# Varying a minibinder against a MaoC family dehydratase

The target was a MaoC family dehydratase from Xanthobacteraceae: MTQGRNREAHLPDIYWEDLVEGDVKTSAPTIVTREEILEFAREYDPQPMHLDDAAGKASMLGGLAASGWHTCAIMMRLLFDSFLCRAAGLGSPGIEATRWREPVFPNDEVHLRRTVTDSRTSKSRPDMGLVTFKLELVKAKGGVACEQTCVVLFARRNPGARLA

The starting minibinder: SKSPKEVLADVLDEVIDDIEEKIENGEEVTEEDLREYAEKFVAALEVAKDNPKEMKKLKSDLKIEIRLMEVSVGLPAESAQTLIDLIEEMLQ

The predicted pose of the binder on its target:
Amino acid sequence: MTQGRNREAHLPDIYWEDLVEGDVKTSAPTIVTREEILEFAREYDPQPMHLDDAAGKASMLGGLAASGWHTCAIMMRLLFDSFLCRAAGLGSPGIEATRWREPVFPNDEVHLRRTVTDSRTSKSRPDMGLVTFKLELVKAKGGVACEQTCVVLFARRNPGARLA
Amino acid sequence: SKSPKEVLADVLDEVIDDIEEKIENGEEVTEEDLREYAEKFVAALEVAKDNPKEMKKLKSDLKIEIRLMEVSVGLPAESAQTLIDLIEEMLQ
Repeated sequence: MTQGRNREAHLPDIYWEDLVEGDVKTSAPTIVTREEILEFAREYDPQPMHLDDAAGKASMLGGLAASGWHTCAIMMRLLFDSFLCRAAGLGSPGIEATRWREPVFPNDEVHLRRTVTDSRTSKSRPDMGLVTFKLELVKAKGGVACEQTCVVLFARRNPGARLA
Repeated sequence: SKSPKEVLADVLDEVIDDIEEKIENGEEVTEEDLREYAEKFVAALEVAKDNPKEMKKLKSDLKIEIRLMEVSVGLPAESAQTLIDLIEEMLQ
């Protein structure tokens, strides 16, 4: 008789108080395969430079390359796997800026670099804090493929009286 | 002597308290109220007018705080959006 795994919900390991301005962290790397690039493009961004080698080579990208939106999805997955899965994240009101700086080609190895550029408590919701991140999808061969600036909300470990 | 951040924080405390009181008393937050709040927020942001990077960051933080008022003190989502729109209009 097959038994399901017995799992308990666990509290996050990382709360607002743990996220300090100036902190820099990196994820484990991942390889962006050709198959993944084609699959994403067919579903979400079927422009020829993302689907066809000849079209990619003729384009400003210089080869078949991942959609810019695919690089954002990769960043989100690396952010989750390396950090948010263990953090008391409460969501984000949005992305302030996205910049696509360099193409990601088949079999490029990438990782996420996450920098805390600001951290403070919320006046409106004193039980949470606001953290501003600079997120960079970094290529192993050098360069940054995509950069985002965003604010993410986190629960405080010790919610209570308001702080300055 | 107060920094722009401190001025904005004081205005946030004042506006949050006013909205919370109105909602607890069963009063509506009117468009006139929202315009008054927007004027106070714009005045606070303009303390940083000579530092465009700081002013931009404070405006972004303010918008987040306003959206959070929907949950914390029950400000209707439409009112929060109206307040944000008024602030943007006044800063043009």

All structures and outcomes here are computed predictions rather than measurements, and may not reflect real binding.

## 1. E65Q

The prediction placed E65Q far below the template, meaning the best design so far, here the starting one. On the binder's helix 3, E65 had formed a salt bridge with target R120 and hydrogen bonds along the target's S122–K123–S124 loop, including its backbone. With glutamine, the binder could not be placed reliably. Glutamine is similar in size but neutral, suggesting that this site needed a charged carboxylate.

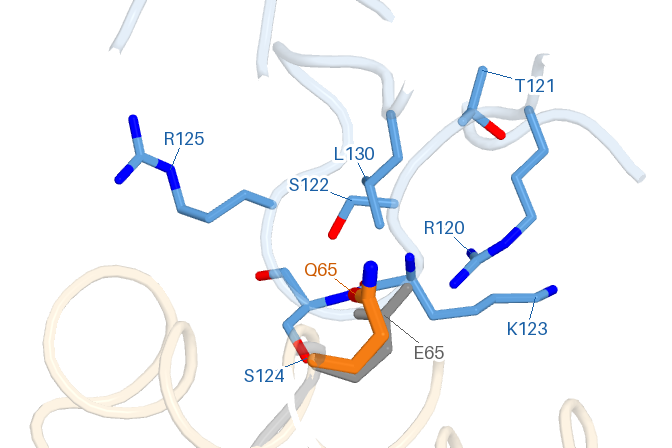
E65Q laid onto the template's pose near target R120 and S122 to R125, with the old side chain gray, the new one orange and target residues blue. In every panel, a dashed line is a polar contact in that particular model; the description keeps to bonds found in a majority of the models.

## 2. I64F

I64F was expected to weaken the complex greatly and was dropped. On helix 3, I64 had nestled against a hydrophobic patch formed by target P93, L130 and V151. The variant had no convincing docked arrangement. Phenylalanine is also hydrophobic, so its larger, rigid ring probably did not fit.

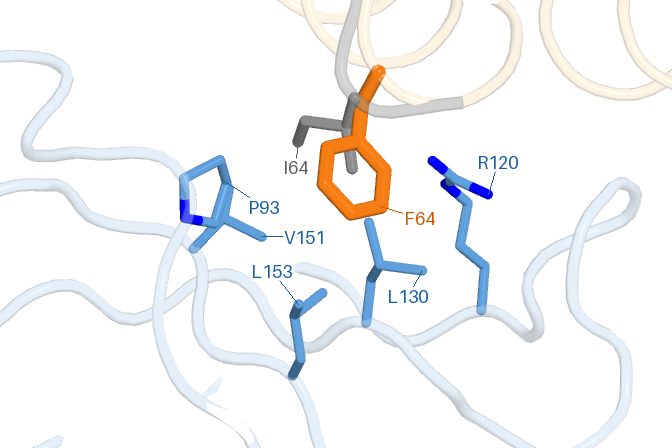
I64F with target P93, L130, V151 and L153.

## 3. K5R

For K5R, the predicted outcome was a gain of affinity. On helix 1, lysine had rested against target R120. Arginine kept that contact, despite their like charges, and added a salt bridge to target D118. Its longer reach and broad charged tip may have made the aspartate accessible. K5R became part of the template.

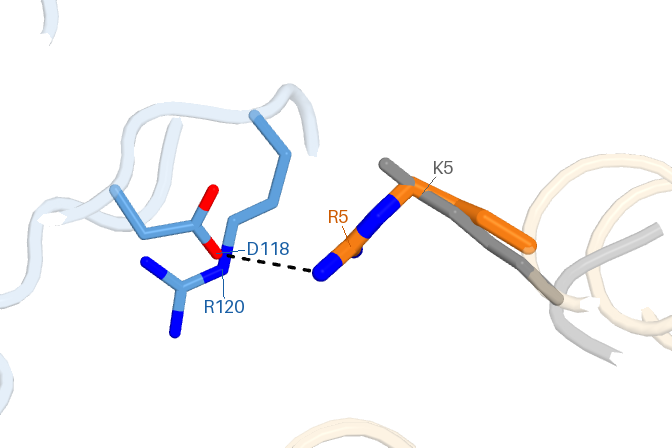
K5R with target D118 and R120.

## 4. E65Y

For the E65Y variant, expected binding was far weaker than the template's. In this template, E65 lacked the bridge to target R120 but still hydrogen-bonded to the S122–S124 loop. Tyrosine left the binder's position uncertain, probably because a bulky, neutral ring could not reproduce those bonds. Glutamate stayed.

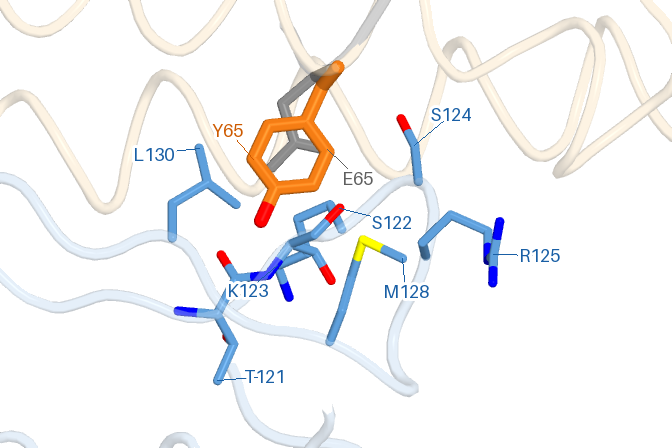
E65Y laid onto the template's pose near target T121 to R125.

## 5. V71T

With V71T, predicted affinity increased. Valine on helix 3 had only grazed target R125, whereas threonine hydrogen-bonded to it. Threonine has nearly the same shape but replaces a methyl with a hydroxyl, a better partner for arginine. That apparently outweighed the loss of packing between binder R5 and target R120, and between binder L68 and target M128. V71T was carried forward with K5R.

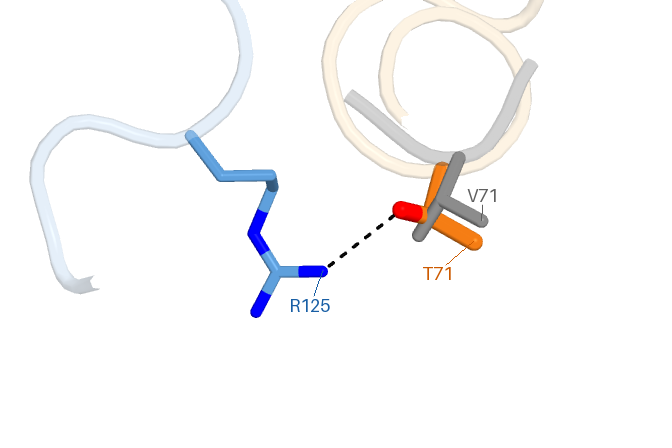
V71T with target R125.

## 6. S72Y

S72Y on the binder sent modelled binding sharply down, and it was discarded. Serine on helix 3 had hydrogen-bonded to the backbone of target S124 and leaned on R125. Tyrosine lost the backbone bond and bonded to R125 instead, while binder L68 and T71 lost their contacts with that arginine. The ring may have crowded out its neighbours. New contacts from binder K57, S60 and V73 did not compensate.

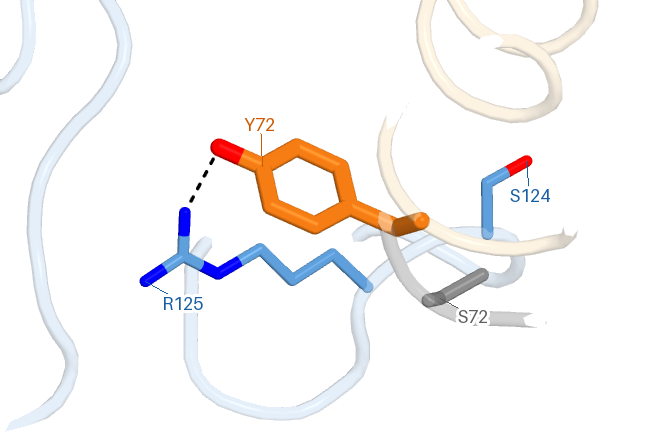
S72Y with target S124 and R125.

## 7. E54L

The prediction put E54L about level with the template. Neither side chain at this helix 3 position touched the target consistently, which may explain why removing a charge mattered so little. Binder L68 regained its packing against target M128 without evident benefit, and the change was not kept.

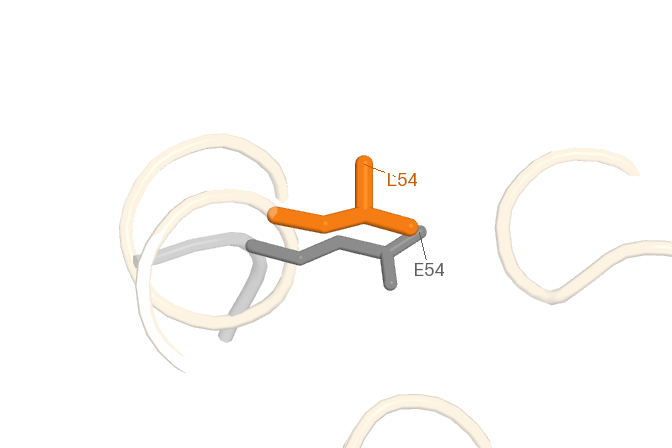
E54L, with no target residue close enough to draw.

## 8. S72G

S72G was expected to strengthen the complex greatly. Glycine gave up serine's hydrogen bond to the target S124 backbone and only brushed S124 and R125, so the contacts alone did not explain the gain. Together with the tyrosine result, it suggested that space was tight here, and that removing the side chain let helix 3 settle more comfortably against the loop. S72G joined K5R and V71T in the template.

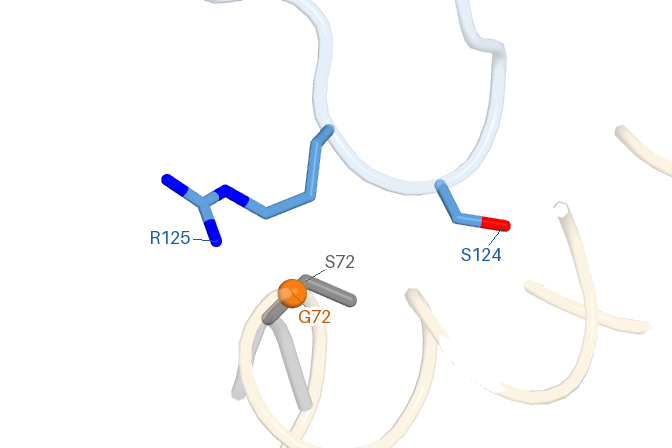
S72G with target S124 and R125.

## 9. E20K

For E20K, the predicted outcome was essentially unchanged affinity. On helix 1, E20 had formed a salt bridge with target R162, while lysine found no lasting partner. Reversing the charge would normally be costly at an important bridge, so this one probably contributed little. The template kept E20.

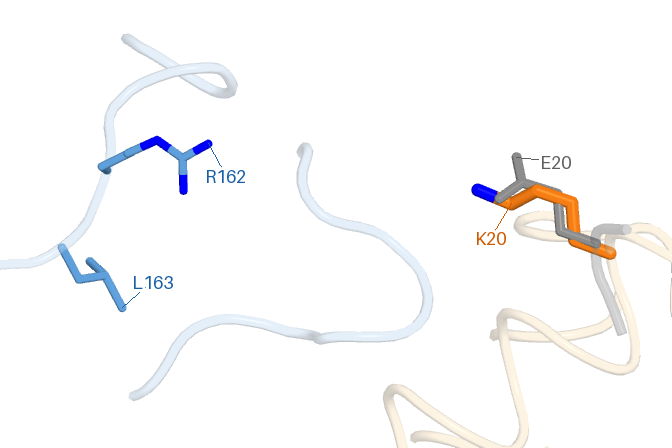
E20K with target R162 and L163.

## 10. E20D

For the E20D variant, expected binding was on par with the template's. Aspartate preserved the negative charge but lost the bridge to target R162, presumably because it is one carbon shorter. The loss again had no clear cost, and the template stood.

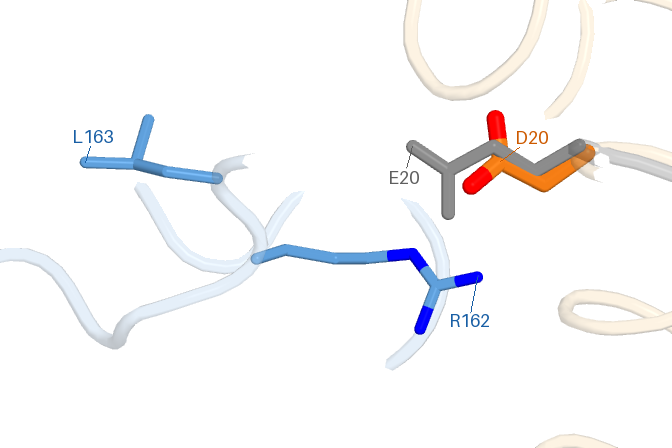
E20D with target R162 and L163.

## 11. E20R

With E20R, predicted affinity stayed about the same, and the change was left out. The bridge to target R162 disappeared with nothing steady in its place. R162 lies near the end of the target chain, where two positive side chains may have had room to avoid each other.

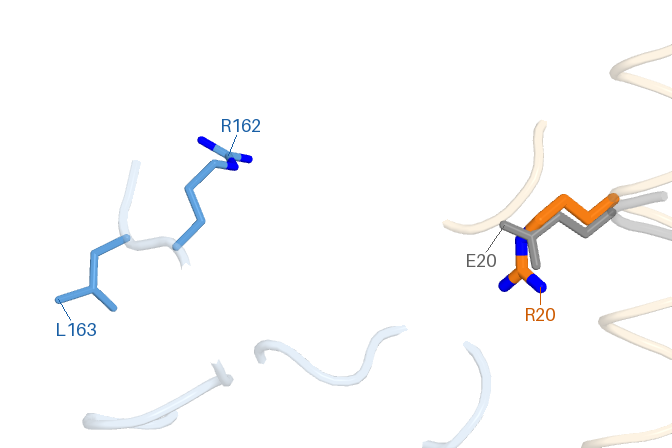
E20R with target R162 and L163.

## 12. E65S

E65S on the binder took computed binding far below the template's. Glutamate's hydrogen bonds to the target's S122–S124 loop vanished, and the binder adopted a different pose in which serine merely skimmed target I31. Short and uncharged, serine probably could not anchor the original arrangement. Like glutamine and tyrosine, it lacked the carboxylate and was rejected.

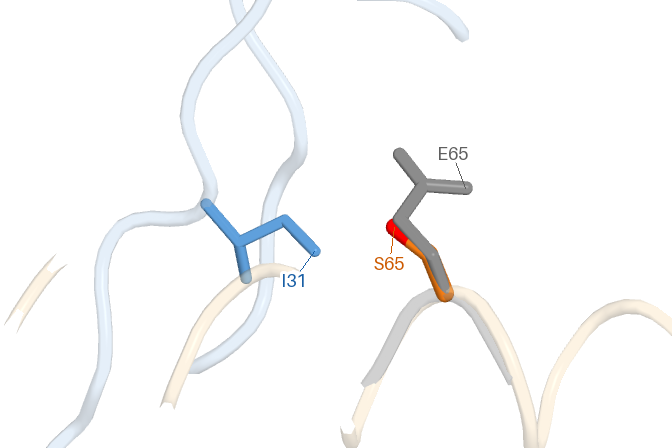
E65S near target I31, with the old binder laid onto the new pose.

## 13. S60K

The prediction ranked S60K below the template. Serine on helix 3 had made no regular target contact, whereas lysine packed against target E96 and formed a salt bridge with it. Those contacts did not explain the decline, although pinning down a flexible lysine and stripping away its water can cost more than a bridge returns. Serine remained.

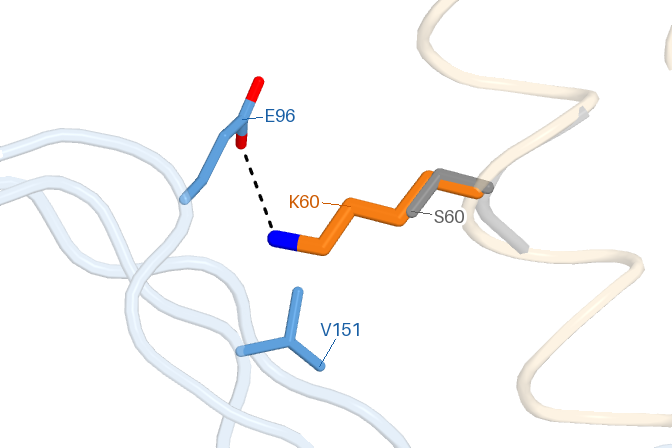
S60K with target E96 and V151.

## 14. L12Q

L12Q was expected to weaken the complex severely and was not adopted. Both side chains on helix 1 lay against target K123, but leucine better suits the hydrocarbon stem of a lysine. The backbone hydrogen bond from binder E65 to target S124 also gave way to ones from binder L68 and M69. Polar glutamine may have disturbed the binder's own packing and shifted its grip on the loop.

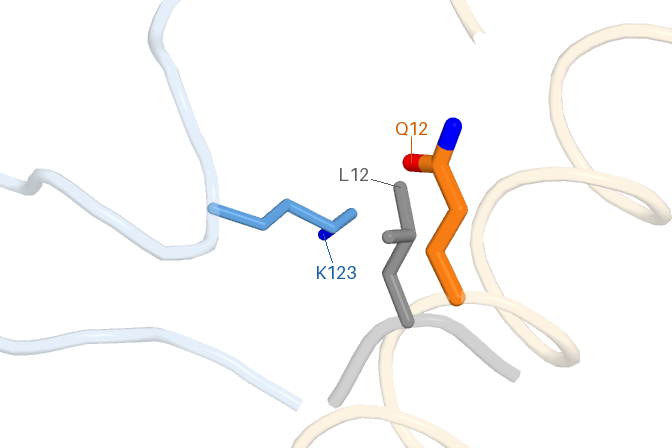
L12Q with target K123.

## 15. E20Q

For E20Q, the predicted outcome was no appreciable change in affinity. Neutral glutamine lost the bridge to target R162 and made no stable contact of its own. Negative, positive and neutral replacements had now fared alike, consistent with a dispensable bridge. E20 stayed.

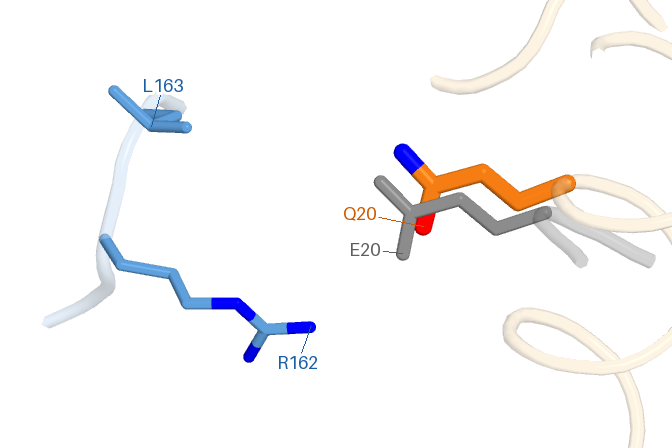
E20Q with target R162 and L163.

## 16. A9D

For the A9D variant, expected binding roughly matched the template's. Alanine on helix 1 had scarcely reached target K123, and aspartate packed against it without forming a salt bridge. Elsewhere, binder R5 traded its bridge to target D118 for packing against R120, and binder K57 gained a hydrogen bond to target T132. Gains and losses may have cancelled, and the change was not retained.

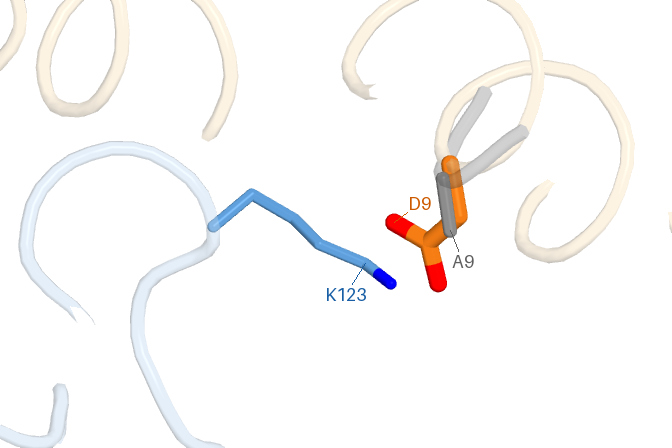
A9D with target K123.

## 17. V15I

With V15I, predicted affinity held about steady. Neither residue at this helix 1 position engaged the target consistently, and both are branched and hydrophobic, so the extra carbon was probably easy to accommodate. The template was unchanged.

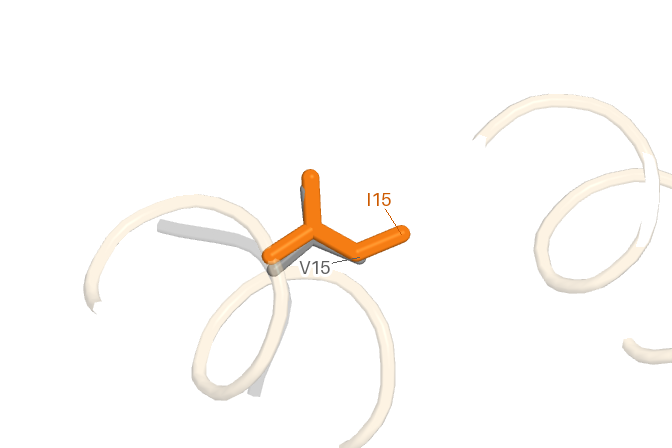
V15I, with no target residue close enough to draw.

## The final design and what the target wants

The best design combined K5R, V71T and S72G, and was predicted to bind far better than the start.

Its sequence: SKSPREVLADVLDEVIDDIEEKIENGEEVTEEDLREYAEKFVAALEVAKDNPKEMKKLKSDLKIEIRLMETGVGLPAESAQTLIDLIEEMLQ

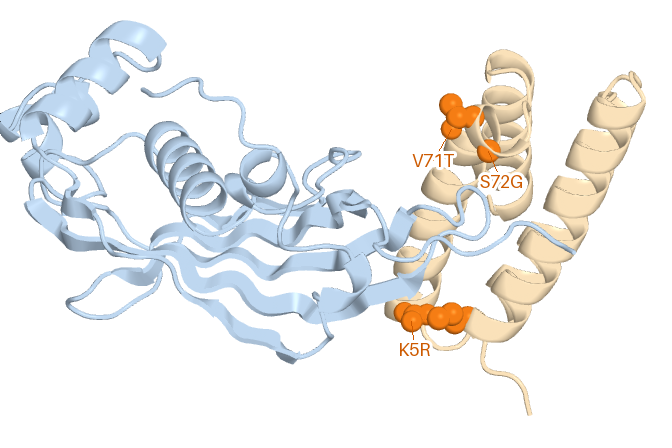
The whole final complex, with the target pale blue, the binder pale orange and the side chains that differ from the start as orange spheres.

The predictions favored a binder that gripped the target's S122–R125 loop and the hydrophobic patch nearby. On helix 3, that meant glutamate at 65 to hydrogen-bond with the loop, and isoleucine at 64 to fit against target P93, L130 and V151. Beside target R125, where binder L68 packed, they favored threonine's hydroxyl at 71 and glycine's lack of bulk at 72.

On helix 1, they favored arginine at 5 to reach target D118, and hydrophobic leucine at 12 against target K123. Binder D13 and I16 also met K123, and binder D61 bridged to target R120, but those positions were never varied. The replacements tried at binder positions 9, 15, 20 and 54 made little difference.

The predictions argued against removing the binder's carboxylate at 65, placing aromatic rings at 64 or 72, putting polar glutamine at 12, or adding lysine at 60. An extra salt bridge was no guarantee of improvement, and the largest predicted effects came from the size and chemistry of side chains facing the loop and the patch.